Researcher: A lone arginine stands out among the acidic and uncharged residues at this site on the biotin/lipoyl-binding protein from Erysipelotrichia.

The target sequence is: MKIYKIKVNGKTYRVELESIEQVSTVPIKEKRKEEPKKILSDEGGKRVVSPIQGQISNIKVKVGNKVKKGDVLLIIEAMKLENEIVSSFDGEVAQILVTKGQNVKANEPVVIIE

The starting antibody Fv is: VH: EVQLQQSGAELVKPGASVKLSCTASGFTITDDQIHWVKQRPEQGLEWIGRIFAGSGRIKYDPKFQGKATITADTSSNTAYLQLSSLTSEDTAVYYCARLPNEGYWGQGTTLTVSS VL: DIVLTQSQKFMSTSVGDRVSVTCKASQNIYYVVAWYQQKPGQSPKALIYSASNRHSGVPDRFTGSGSGTDFTLTISNVQSEDLAEYFCQQYYSLPYTFGGGTKLEIK

Here is the predicted structure of the unmutated complex.
Amino acid sequence: MKIYKIKVNGKTYRVELESIEQVSTVPIKEKRKEEPKKILSDEGGKRVVSPIQGQISNIKVKVGNKVKKGDVLLIIEAMKLENEIVSSFDGEVAQILVTKGQNVKANEPVVIIE
Amino acid sequence: EVQLQQSGAELVKPGASVKLSCTASGFTITDDQIHWVKQRPEQGLEWIGRIFAGSGRIKYDPKFQGKATITADTSSNTAYLQLSSLTSEDTAVYYCARLPNEGYWGQGTTLTVSS
Amino acid sequence: DIVLTQSQKFMSTSVGDRVSVTCKASQNIYYVVAWYQQKPGQSPKALIYSASNRHSGVPDRFTGSGSGTDFTLTISNVQSEDLAEYFCQQYYSLPYTFGGGTKLEIK
Repeated sequence: MKIYKIKVNGKTYRVELESIEQVSTVPIKEKRKEEPKKILSDEGGKRVVSPIQGQISNIKVKVGNKVKKGDVLLIIEAMKLENEIVSSFDGEVAQILVTKGQNVKANEPVVIIE
Repeated sequence: EVQLQQSGAELVKPGASVKLSCTASGFTITDDQIHWVKQRPEQGLEWIGRIFAGSGRIKYDPKFQGKATITADTSSNTAYLQLSSLTSEDTAVYYCARLPNEGYWGQGTTLTVSS
Repeated sequence: DIVLTQSQKFMSTSVGDRVSVTCKASQNIYYVVAWYQQKPGQSPKALIYSASNRHSGVPDRFTGSGSGTDFTLTISNVQSEDLAEYFCQQYYSLPYTFGGGTKLEIK
């Protein structure tokens, strides 16, 4: 069971998704900023997860970089569409859990922010 | 070339304190984290904590709270591990490391706590 | 704390063989696992990060696999210099934790 924390009109919801499918007929011209939020209770950092399945095409940050909510962390390519994965948190990049060329699934962690 | 050079072996008495050093070359410690790991033959590897020398932010395993103090001196490119109130349980090899993506480990410092 | 269990504490093999070292996590850690080699008298050396990515300079005969809770380090065409202890490590959650190690003996 996978639980997502989704913000709709400024309000955060916890939802369970049945499946995540890529729609091949969606226009591919746009880069979309993805801002996933996962429930984290911690002293161990806040985990940014991938909202989609895809391949890491570029990593825009280094360990130690300071980021603000909305800053681009990395790019995931899915079905020829490049998706910017942005930070859901203000803080410092504590870990980069992935490398260029790595395939990731939805909800898999990619960066830890502290 | 990236290296983590650790201080030499220590023989100390119970109740004392010791400060172990880890000097980096080939990179600046403000650009990464320095981790400390304890190794005993029967207990394996235990993560003590880490420091972001650039921000001064430190995290410890709760088991080492009060035992270990991690610091860094950016002018000498050196991280430190201080261990206090030493007991025989502190006898171990101590490593500094860049974990996990960089994967570099120092050569280790043997600490022996003996009467 | 996330517990990593390496169920084989000791393994014995011959040059040219294929061996697999296993590591099981007490909870889902996705791919957030590293593997280290420690030869006798030496400090650990990084082999694998993110479950399957080899560090630079690590021979192709070392392969990491698995996800979730079950991870494997496979050594194909074992060489005499592969005599070492092998550890998994998770870096998904603090405190970081290590497996208990698997000592590989080469006959």

How should we read the results?

Modeller: Every structure and binding outcome here is a computer prediction, with nothing measured. HC and LC mark the antibody's heavy and light chains, each numbered sequentially; residues without either label belong to the target.

Researcher: The first round changes LC Tyr31 to Pro and LC Tyr92 to Asn. What happens?

Modeller: The modelled interface deteriorates, so the starting design remains the current lead. LC Tyr31 lies against Val98 and Glu108 and hydrogen-bonds to the Pro109 backbone, while LC Tyr92 rests on Arg47 and Pro109. The variant has no reliable pose. Losing these broad rings may be responsible, but their effects can't be separated here.

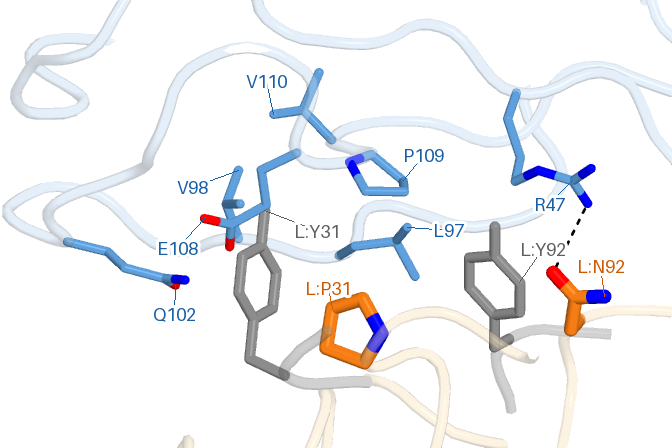
LC Tyr31 to Pro and LC Tyr92 to Asn near Arg47, Val98, Glu108 and Pro109, with old side chains gray, new ones orange and target residues blue. Each close-up shows one of several predicted models, with close polar atoms joined by dashes; the text counts only contacts that most of the models share.

Researcher: What about HC Pro100 to Asp with HC Glu102 to His?

Modeller: Predicted affinity is higher, and this becomes the current lead. In CDR-H3, the proline only grazes Gln95, whereas the aspartate packs against it. Neither residue at HC position 102 makes lasting contact. The LC Tyr91 backbone also gains a hydrogen bond to Gln95, suggesting a closer fit there, though neither replacement can take sole credit.

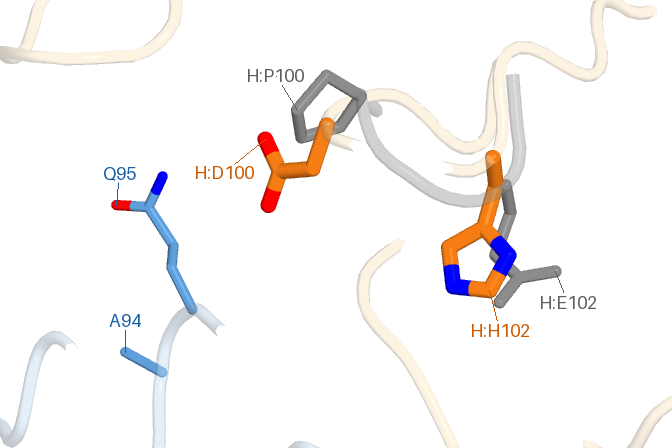
HC Pro100 to Asp and HC Glu102 to His, with Ala94 and Gln95.

Researcher: And HC Arg57 to Asn?

Modeller: It is predicted to be very harmful, leaving no dependable pose. This CDR-H2 arginine forms salt bridges with Glu92 and Glu114. Asparagine presumably lacks both the reach and the positive charge to engage them.

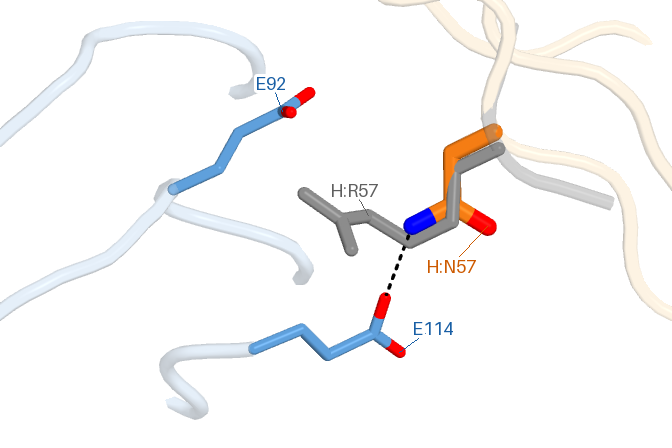
HC Arg57 to Asn, with Glu92 and Glu114.

Researcher: How does HC Ser55 to Asp fare alongside LC Ser50 to Ala?

Modeller: The pair underperforms badly in silico. HC Ser55 hydrogen-bonds to Glu92, and LC Ser50 to the Leu97 backbone. Both hydroxyls disappear, and aspartate would put a negative charge beside a glutamate. Either could matter, but the variant's pose is too uncertain to tell.

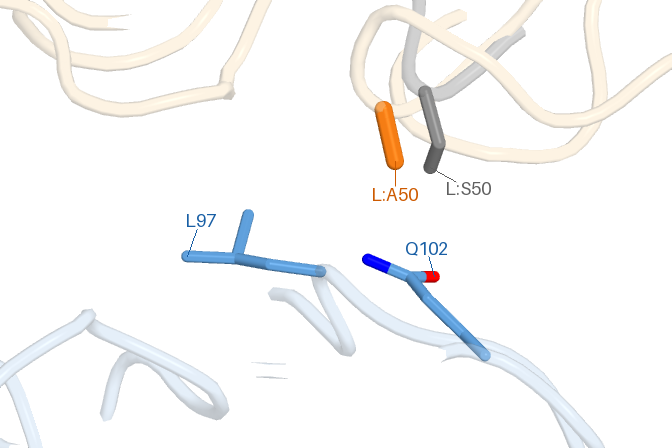
LC Ser50 to Ala, with Leu97 and Gln102.

Researcher: Next is LC Asn53 to Tyr with LC Leu94 to Ser.

Modeller: Predicted affinity is about the same, and the current lead stays. The tyrosine settles against Thr99 and Gln102, which the asparagine only brushes, while the serine gives up the leucine's packing on Glu43 and Gly44. HC Lys59 also gains a salt bridge to Glu114. Gains and losses may cancel.

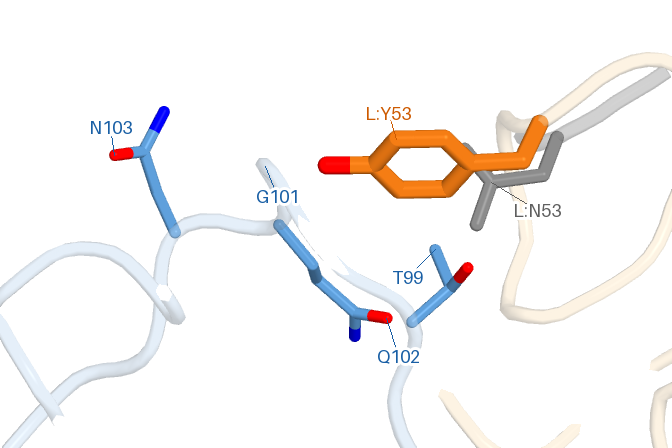
LC Asn53 to Tyr, with Thr99, Gly101, Gln102 and Asn103.

Researcher: What comes of LC Ile29 to Val and LC Ser93 to Lys?

Modeller: The modelled interface improves, and both are carried forward. LC position 29 has no persistent target contact either way. The serine skims Arg47, and the lysine skims both Arg47 and Glu43. Positive charge may suit that acidic loop, and HC Gln33 gains packing on Val63, but the contacts don't clearly explain the result.

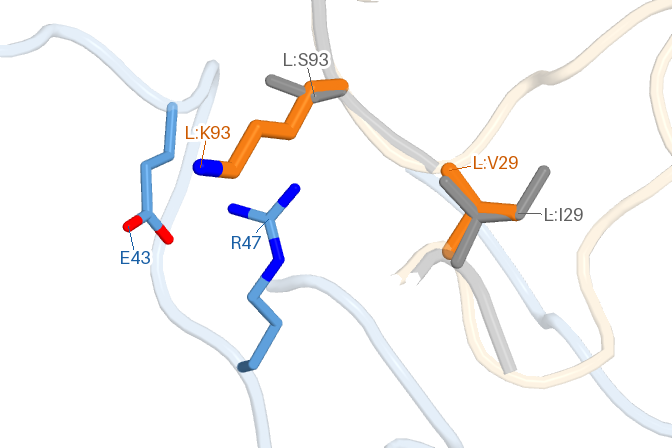
LC Ser93 to Lys and LC Ile29 to Val, with Glu43 and Arg47.

Researcher: What about HC Arg57 to Pro together with HC Lys59 to Arg?

Modeller: Predicted affinity is much lower. Proline loses the salt bridge to Glu92 and the hydrogen bond to the Glu114 backbone. The new arginine only brushes Gly44 and Gly45, where the lysine brushes Glu114. As with asparagine, losing HC Arg57 is the likely cause, and an arginine nearby doesn't appear to compensate.

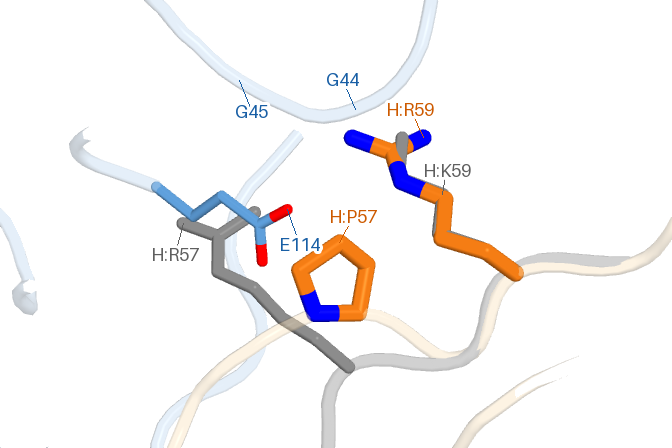
HC Arg57 to Pro and HC Lys59 to Arg near Gly44, Gly45 and Glu114, with the old binder overlaid on the new pose.

Researcher: And LC Tyr92 to Gly?

Modeller: The modelled interface deteriorates sharply. Glycine keeps the backbone hydrogen bond to Arg47 but loses the packing on Arg47 and Pro109. That suggests the ring itself matters, consistent with the earlier variant carrying asparagine here.

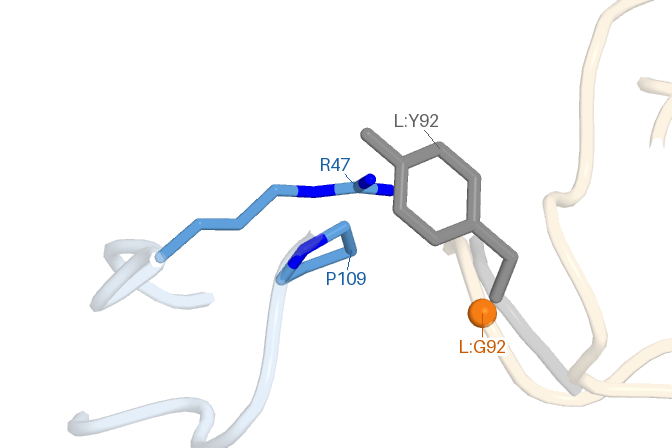
LC Tyr92 to Gly, with Arg47 and Pro109.

Researcher: How does LC Tyr96 to Leu do?

Modeller: It falls far short of the current lead in silico. This CDR-L3 tyrosine hydrogen-bonds to Gln95, while leucine has no polar group and makes no sustained contact. The glutamine's amide seems to need a partner.

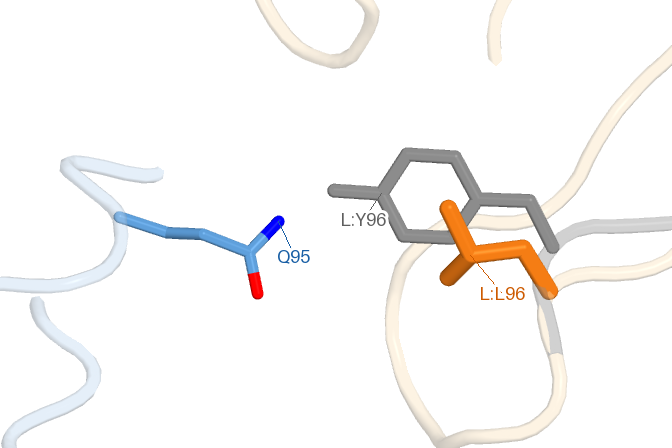
LC Tyr96 to Leu, with Gln95.

Researcher: What happens with LC Tyr30 to Gln?

Modeller: That replacement is predicted to be very harmful, and no trustworthy pose emerges. In CDR-L1, the tyrosine sits against Pro109. Aromatic rings often stack well on proline, and a flexible glutamine probably can't supply that flat surface.

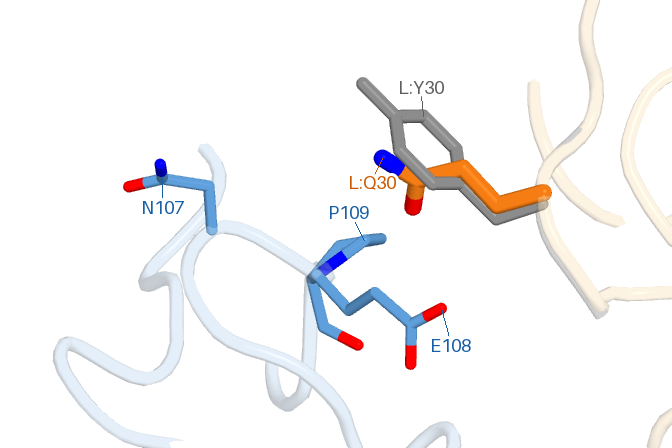
LC Tyr30 to Gln near Asn107, Glu108 and Pro109, with the variant overlaid on the earlier design's pose.

Researcher: The next round pairs LC Tyr49 to Trp with LC Tyr91 to Phe.

Modeller: Predicted affinity drops steeply. At framework position LC 49, tryptophan keeps the contact with Thr99 and adds Val98, while LC Phe91 retains the backbone hydrogen bond to Gln95. These contacts don't account for the drop, and either replacement could be responsible.

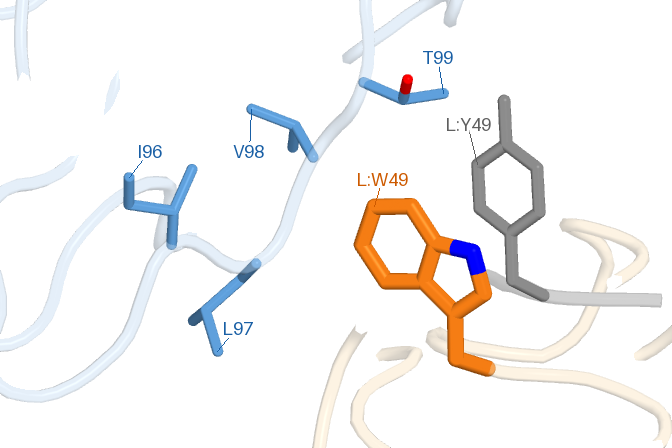
LC Tyr49 to Trp, with Ile96, Leu97, Val98 and Thr99.

Researcher: And HC Asp31 to Val?

Modeller: It underperforms in silico. Both residues only graze Val63, but HC Gln33 loses its packing on Val63, and LC Tyr31 its packing on Leu97. The effect may be indirect.

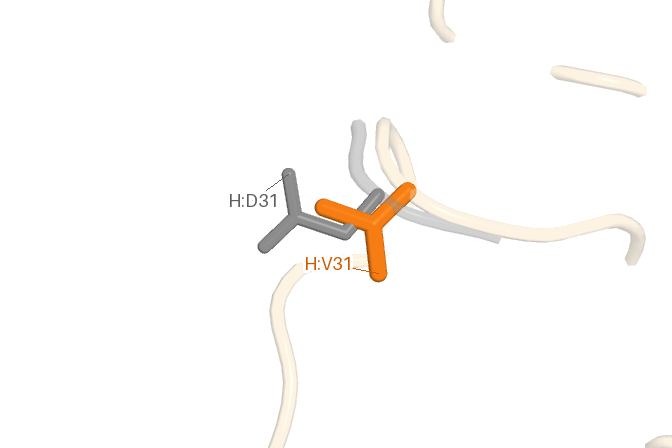
HC Asp31 to Val, with no target residue close enough to draw.

Researcher: What about HC Ser55 to Lys with LC Tyr30 to Lys?

Modeller: The modelled interface deteriorates severely, with no credible pose. The serine's hydrogen bond to Glu92 and the tyrosine's ring on Pro109 are both removed. Since replacing LC Tyr30 alone is already so costly, this says little about lysine beside Glu92.

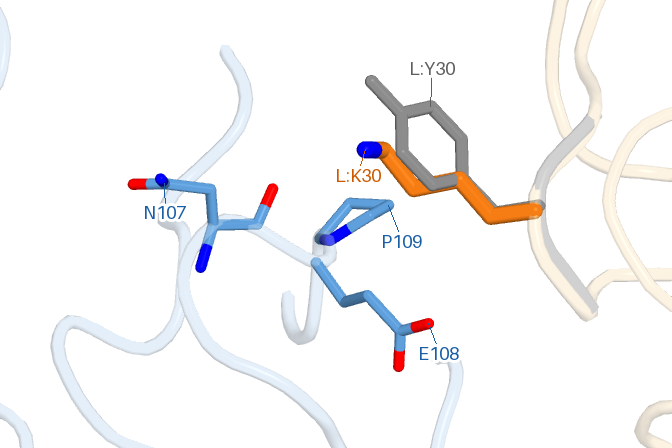
LC Tyr30 to Lys near Asn107, Glu108 and Pro109, with the variant overlaid on the earlier design's pose.

Researcher: How does HC Gln33 to Trp fare?

Modeller: It is predicted to be helpful and gives a new current lead. The CDR-H1 glutamine packs on Val63 and hydrogen-bonds to the Ala94 backbone. Tryptophan keeps that bond and packs on Ala94 instead, while LC Leu94 regains contact with Glu43. The indole plausibly suits this spot by combining a hydrogen-bond donor with a broad nonpolar face.

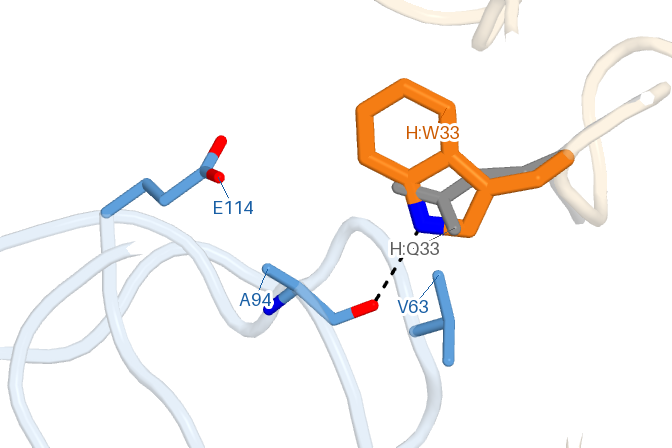
HC Gln33 to Trp, with Val63, Ala94 and Glu114.

Researcher: And HC Thr28 to Ser?

Modeller: It is predicted to be harmless but brings no clear gain, so threonine stays. Neither side chain keeps in contact with the target.

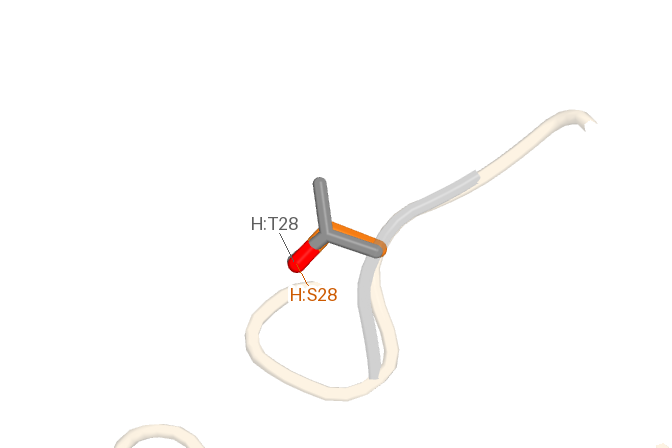
HC Thr28 to Ser, with no target residue close enough to draw.

Researcher: Which design is best overall?

Modeller: The one carrying HC Trp33, HC Asp100, HC His102, LC Val29 and LC Lys93. It far outperforms the start in silico, with a confidently modelled interface.

Its sequence is: VH: EVQLQQSGAELVKPGASVKLSCTASGFTITDDWIHWVKQRPEQGLEWIGRIFAGSGRIKYDPKFQGKATITADTSSNTAYLQLSSLTSEDTAVYYCARLDNHGYWGQGTTLTVSS VL: DIVLTQSQKFMSTSVGDRVSVTCKASQNVYYVVAWYQQKPGQSPKALIYSASNRHSGVPDRFTGSGSGTDFTLTISNVQSEDLAEYFCQQYYKLPYTFGGGTKLEIK

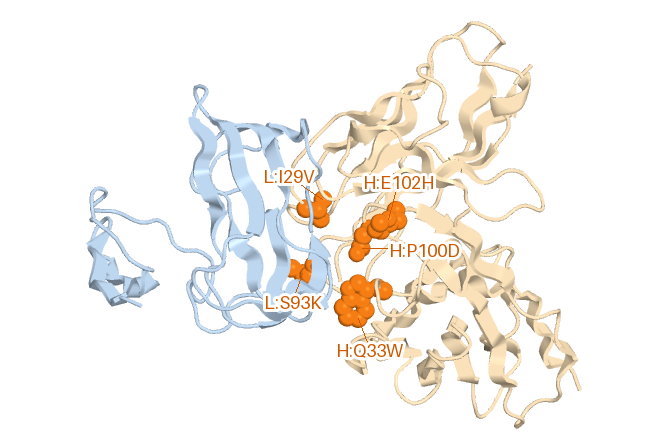
The whole final complex, with the target pale blue, the binder pale orange and side chains that differ from the start as orange spheres.

Researcher: So what does this target want from a binder?

Modeller: The predictions favor long, positive side chains facing Glu92 and Glu114, supplied by HC Arg57 and, at Glu114, HC Arg50. They favor aromatic rings around Pro109 and Arg47, especially LC Tyr30 and LC Tyr92, with LC Tyr31 alongside. Along the stretch from Ala94 to Leu97, they favor hydrogen-bond partners: HC Trp33 at the Ala94 backbone and LC Tyr96 at Gln95, with HC Asn101 and LC Ser50 also bonding to the backbone.

They argue against removing the charge at HC Arg57, trading the rings on Pro109 for small or flexible residues, or putting leucine in place of LC Tyr96. Paired replacements also suggest caution at HC Ser55, LC Ser50, LC Tyr49 and LC Tyr91, though their individual roles remain unresolved.